The target is the phenylacetic acid degradation-related protein from Spirochaeta thermophila.

Target sequence: MGDRIRNPYVGIEGYRCFGCAPHNPVGLRMSFEVEGEEVVCRWEPREELQGYYRVLHGGIQATLLDEAGSWVVFALVGTSGTTQELQVSYERPVYVDRGALTVRARLSHMEGHLAHVEGVIEDGEGRVCARGRMVYFTVPEHIARRRFFYPGREAFLEGATGDR

Starting binder sequence, a 66-residue minibinder: MSIEARFFRNFMMDIFFDSGSPADAKRDVKEMAAAFEGSDHGEEFKKVFDEVMKAVEEKEKEEEKR

The structures and the binding outcomes described here are all computed from modelled interfaces; none has been measured.

The first variant carries E4S on the binder's first helix, F36Y on its second helix and S39E in the loop that follows. Together, the edits are predicted to improve binding greatly over the starting design. That design has no dependable modelled pose, so its old contacts can't be described. In the new model, Ser4 hydrogen-bonds to the target's Gln84. Tyr36 lies against the target's His113, Phe137 and Pro140, and its side chain hydrogen-bonds to the backbone of Thr138. Glu39 sits against Gly112 and His113, bonding to both the side chain and the backbone of His113. A likely reason is that Tyr36 and Glu39 pair polar groups with polar partners, but the three edits can't be separated. All three carry forward.

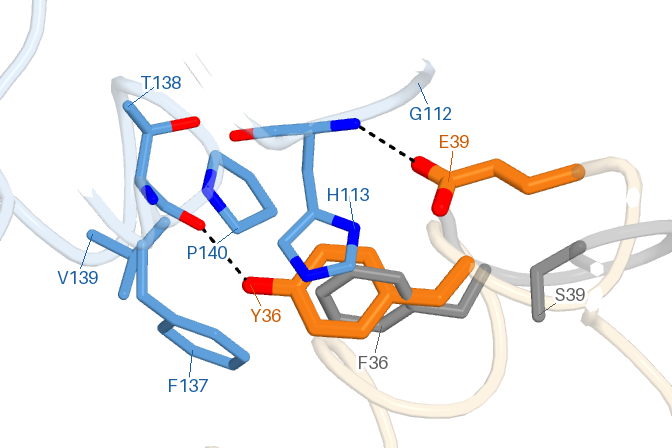
F36Y and S39E beside the target's His113, Phe137 and Thr138, with the old side chains in gray, the new ones in orange and the target's residues in blue. Each close-up shows one of several predicted models, with close polar atoms joined by dashes; the text follows the consensus of the predictions, so the two can differ.

The next variant combines S4Y on the first helix with D24N and D28Q on the second. It is predicted to impair binding severely, and the best design so far stays as it was. In that design, Ser4 bonds to the target's Gln84, Asp24 only grazes Arg147, and Asp28 forms a salt bridge with Arg146 and Arg147. The variant has no reliable pose, so its replacement contacts are unknown. Glutamine carries no charge to offer the two arginines, which may be part of the loss.

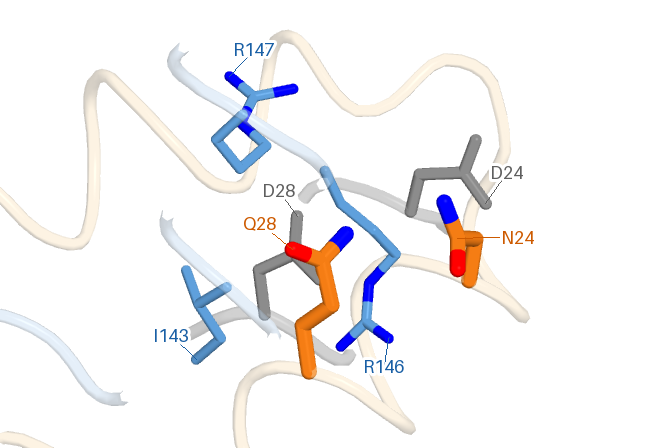
D28Q and D24N near the target's Arg146 and Arg147.

Another variant brings S4L, D28G and F45G, the last on the third helix. Binding is again predicted to be much poorer, so none of these edits is kept. Before the change, Asp28 holds its salt bridge with the target's Arg146 and Arg147, and Phe45 rests on the target's His113. Glycine has no side chain with which to do either job, a plausible cause of the drop, though the lack of a trustworthy pose leaves the details open.

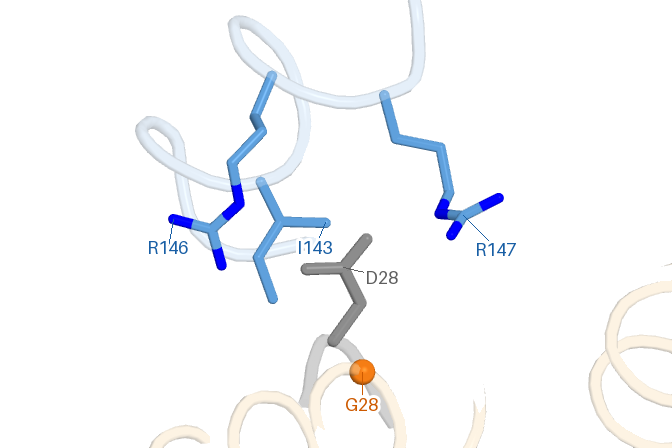
D28G near the target's Arg146 and Arg147, with the variant laid onto the earlier design's pose.

Next come F7T and D14Y on the first helix, with F45Y on the third. This variant is predicted to improve binding and becomes the best design so far. Phe7 had covered the target's Thr82, Gln84 and Phe137; Thr7 gives up Thr82 but gains a hydrogen bond to Gln84. Asp14 had no steady partner, whereas Tyr14 lies against the target's Phe148. Tyr45 keeps the contact with His113, adds a hydrogen bond to it and reaches Phe137. A fair inference is that aromatic rings with a polar group suit this mixed surface, but the edits arrive together.

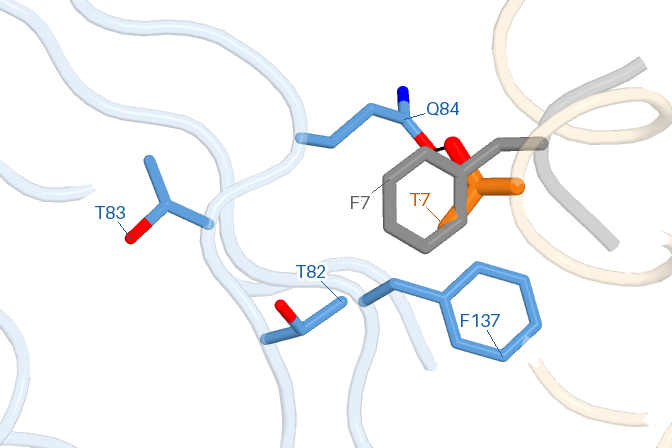
F7T beside the target's Thr82, Gln84 and Phe137.

A variant with I3T at the start of the first helix, and S19A and G20P in the loop after it, is predicted to impair binding. The best design so far is unchanged. Thr3 still touches the target's Gln84 and Glu85, as Ile3 does, Ala19 grazes Arg147 much as Ser19 does, and residue 20 has no steady contact either way. Elsewhere, the binder's Ile15 leaves the target's Phe148 and turns to Arg147. The smaller greasy surface of threonine may cost something, but the contacts don't settle the matter.

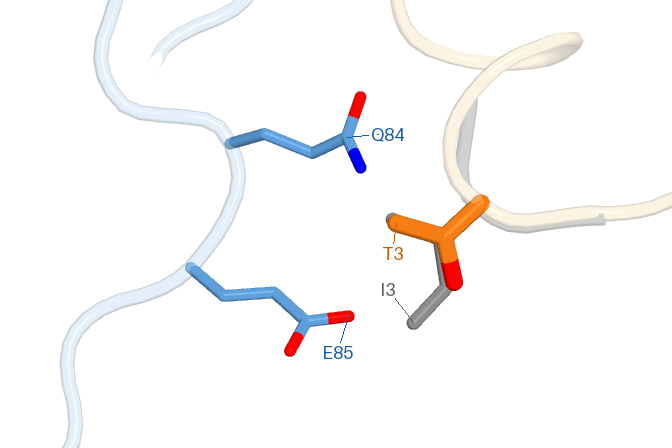
I3T beside the target's Gln84 and Glu85.

The next variant pairs F8M on the first helix with D24E on the second and H41D at the start of the third. It is predicted to impair binding by a wide margin and is set aside. Met8 still meets the target's Phe137, as Phe8 does, and Glu24 grazes Arg147 just as Asp24 does. His41 loses its light touch on Glu111 and Leu114; an acid there faces another acid, which is a possible penalty. Tyr14 also loses Phe148, and Tyr45 loses Phe137, so the damage extends beyond the edited residues.

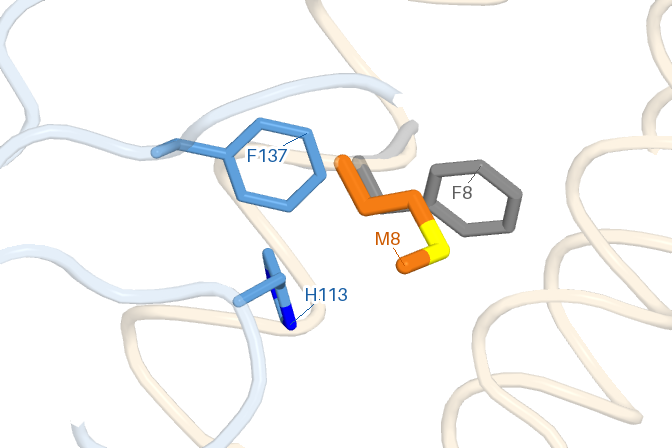
F8M near the target's His113 and Phe137.

Now T7G, E39Q and K59R are combined, the last far along the third helix. Predicted binding falls sharply, and the edits are dropped. Thr7 had bonded to the target's Gln84 and covered Phe137; Gly7 hardly reaches Phe137. Glu39 had bonded to His113 twice over, through side chain and backbone; Gln39 makes only faint contact there. Residue 59 has no steady partner before or after. Losing both a side chain at 7 and a negative charge at 39 plausibly hurts, but the shares can't be divided.

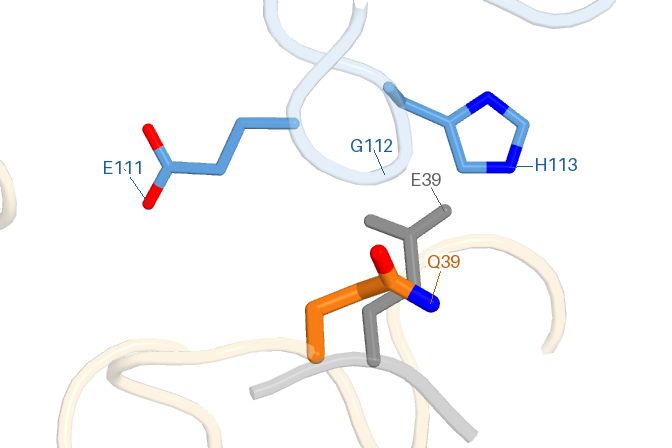
E39Q beside the target's Glu111, Gly112 and His113.

The following variant holds F11V and D18N on the first helix and D40K in the loop before the third. It is predicted to improve binding, and all three edits carry forward. Phe11 had spread over the target's Thr82, Phe137, Val139 and Phe148, while Val11 keeps only Phe137. Asn18 now grazes Arg147. Asp40 had sat near Glu111, acid beside acid; Lys40 forms a salt bridge with it instead. That reversal of charge is the clearest likely gain, though no variant isolates it.

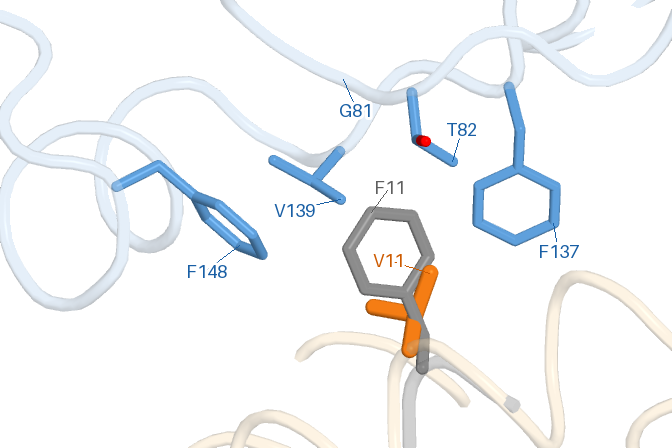
F11V beside the target's Thr82, Phe137, Val139 and Phe148.

A variant with I3G on the first helix and R27I and M32I on the second is predicted to impair binding, and the best design so far stands. Ile3 covers Gln84 and Glu85 of the target; Gly3 only brushes Gln84. Arg27 sits close to the target's Arg146 and Arg147, like charge near like, yet Ile27, which removes that clash, does not rescue the variant. Ile32 trades a light touch on Val139 and Pro140 for contact with Ile143. The lost greasy side chain at position 3 may explain some of the decline.

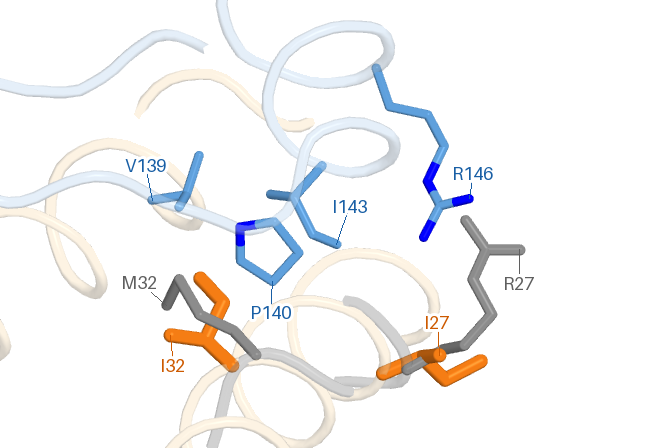
M32I and R27I near the target's Val139, Pro140, Ile143 and Arg146.

Next, M1L at the very start of the chain, G20P in the first loop and E64K near the end of the third helix are tried together. Predicted binding is essentially unchanged, and the edits are not kept. Residues 1 and 64 have no steady partner before or after, and Pro20 merely grazes the target's Arg147. Edits this far from firm contacts would be expected to matter little.

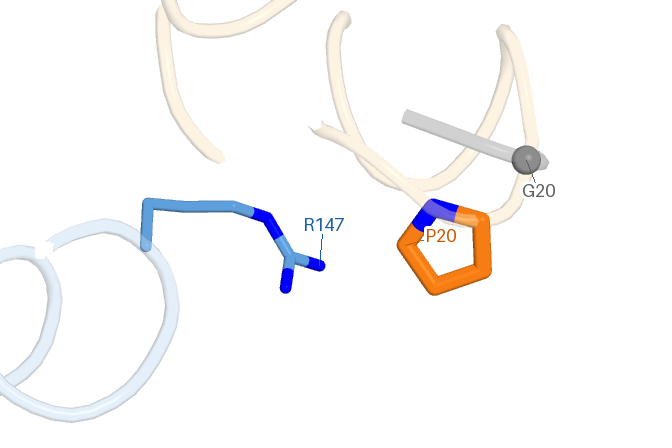
G20P near the target's Arg147.

I15V on the first helix is joined by D24Y and A25S on the second. The variant is predicted to impair binding severely, so the earlier residues remain. Ile15 lies on the target's Arg147, Asp24 bonds to Arg147 through its own backbone, and Ala25 lightly touches the same residue. With no dependable pose for the variant, the contacts can't show which edit does the harm; the bulk of tyrosine is one possibility.

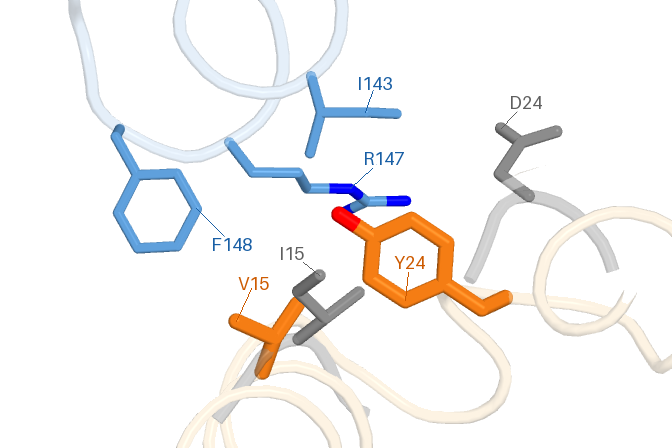
D24Y and I15V near the target's Ile143, Arg147 and Phe148, with the variant laid onto the earlier design's pose.

Then come I15L on the first helix and M32L and Y36L on the second. Binding is predicted to be far weaker, and nothing is carried forward. Leu15 keeps Arg147, and Leu32 gains firmer contact with Phe137 and Val139. Leu36, however, retains His113 and Phe137 while losing Pro140 and the hydrogen bond to the backbone of Thr138. Leucine has no polar group to replace that bond, a likely contributor.

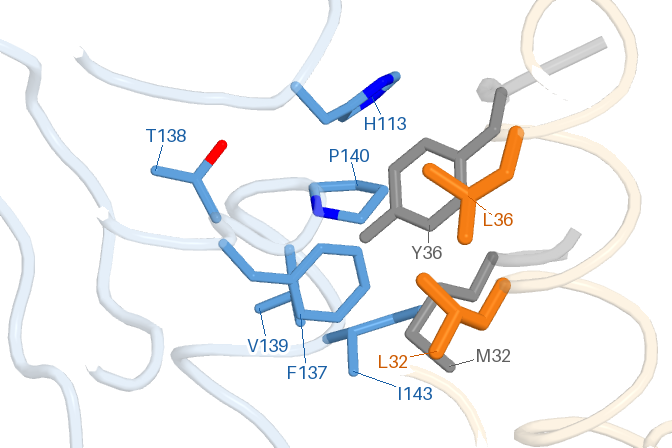
Y36L and M32L among the target's His113, Phe137, Thr138 and Val139.

The next variant has F8M on the first helix, E31M on the second and E39D in the loop. It is predicted to impair binding, leaving the best design so far in place. Met8 still meets Phe137. Glu31 had bonded to the target's His142 and formed a salt bridge with Arg146; Met31 only lies against His142 and Ile143. Asp39 bonds to the side chain of His113 but loses its backbone. An uncharged residue facing Arg146 is a reasonable suspect.

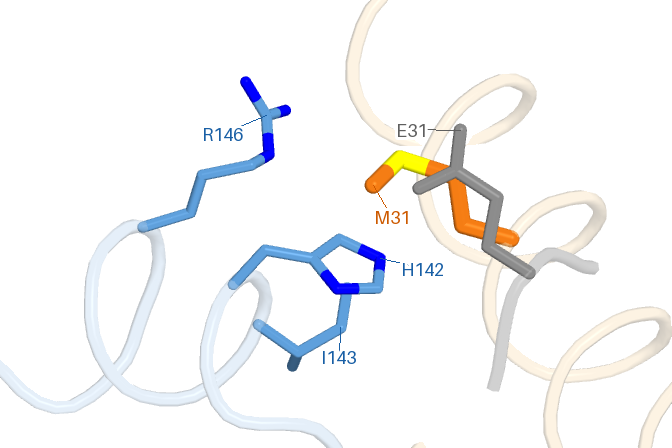
E31M beside the target's His142, Ile143 and Arg146.

N18D on the first helix is combined with R27K and Y36N on the second. The prediction is a large loss of binding, and the edits are discarded. Asp18 does gain a salt bridge with the target's Arg147, and Lys27 no longer crowds the arginines. Asn36, though, keeps only His113, bonding to it but giving up Phe137, Pro140 and the backbone of Thr138. The loss of the aromatic ring probably outweighs the new salt bridge.

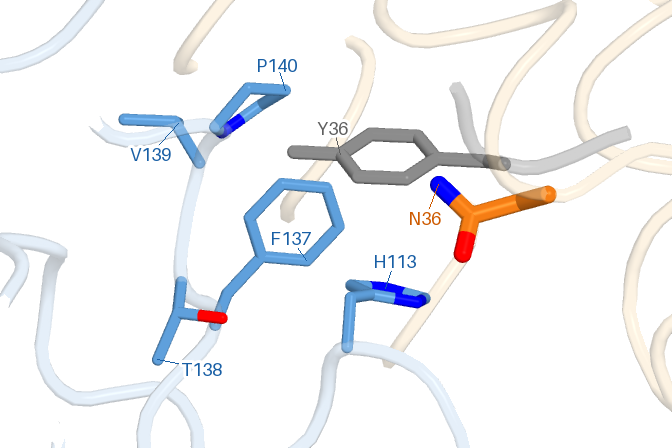
Y36N near the target's His113, Phe137, Thr138 and Pro140.

Another variant joins S19Q in the first loop, M32F on the second helix and Y45N on the third. It is predicted to impair binding strongly, and the best design so far holds. Ser19 bonds to the target's Arg147, Met32 lightly touches Val139 and Pro140, and Tyr45 both bonds to His113 and covers Phe137. The variant's pose can't be trusted, so the new contacts are unknown, but asparagine lacks the ring that tyrosine offers at 45.

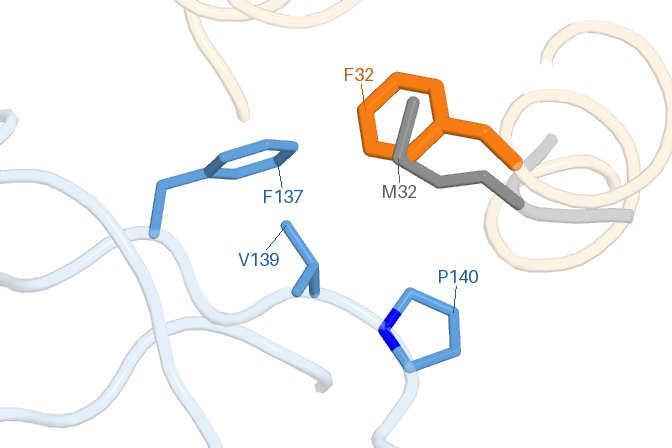
M32F near the target's Phe137, Val139 and Pro140.

The last variant unites T7I on the first helix with R27E and Y36L on the second. It is predicted to impair binding, and the edits are not adopted. Ile7 touches Gln84 and Phe137 as Thr7 does, and Glu27 finds no steady partner despite its opposite charge to the nearby arginines. Leu36 keeps His113 but loses Phe137, Pro140 and the bond to the backbone of Thr138, again the likeliest weakness.

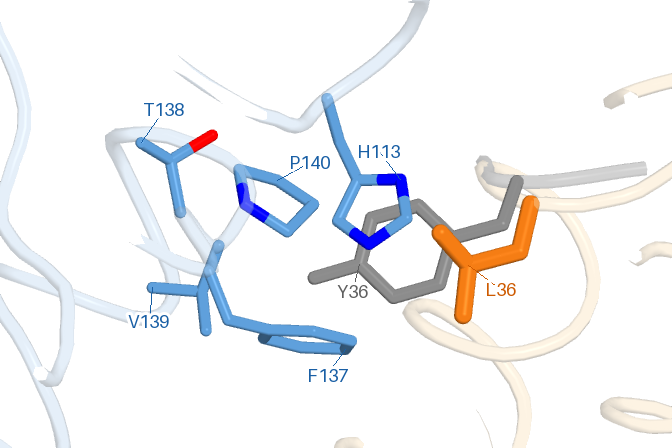
Y36L near the target's His113, Phe137, Thr138 and Pro140.

The overall best is therefore the design that gained F11V, D18N and D40K, on top of the two earlier sets of accepted edits. It is predicted to bind far better than the starting design.

Final binder sequence: MSISARTFRNVMMYIFFNSGSPADAKRDVKEMAAAYEGEKHGEEYKKVFDEVMKAVEEKEKEEEKR

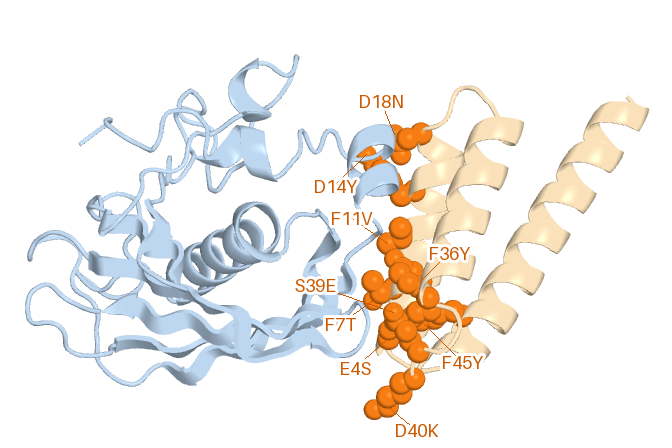
The whole final complex, with the target in pale blue, the binder in pale orange and the side chains that differ from the start as orange spheres.

The predictions favor a binder that meets this target with aromatic rings in the middle and matched charges around them. At position 36, tyrosine suits the patch of His113, Phe137, Pro140 and the Thr138 backbone; both leucine variants and the asparagine variant fare worse. Tyrosine at 45 also seems useful against His113 and Phe137, and both variants that take the ring away there do badly. Acids appear to belong at 28 and 31, facing Arg146 and, at 28, Arg147 too, and glutamate at 39 beside His113. A base at 40 can pair with Glu111. On the first helix, a greasy residue at 3 and a small or medium side chain at 7 look safer than glycine.

What to avoid is losing charge opposite the arginines, placing acids near Glu111, or stripping the ring from 36 or 45. Removing Arg27 from beside the target's arginines never appears in a winning variant, so that apparent clash is no proven flaw. Since every variant changes three residues at once, these lessons are leanings rather than proofs.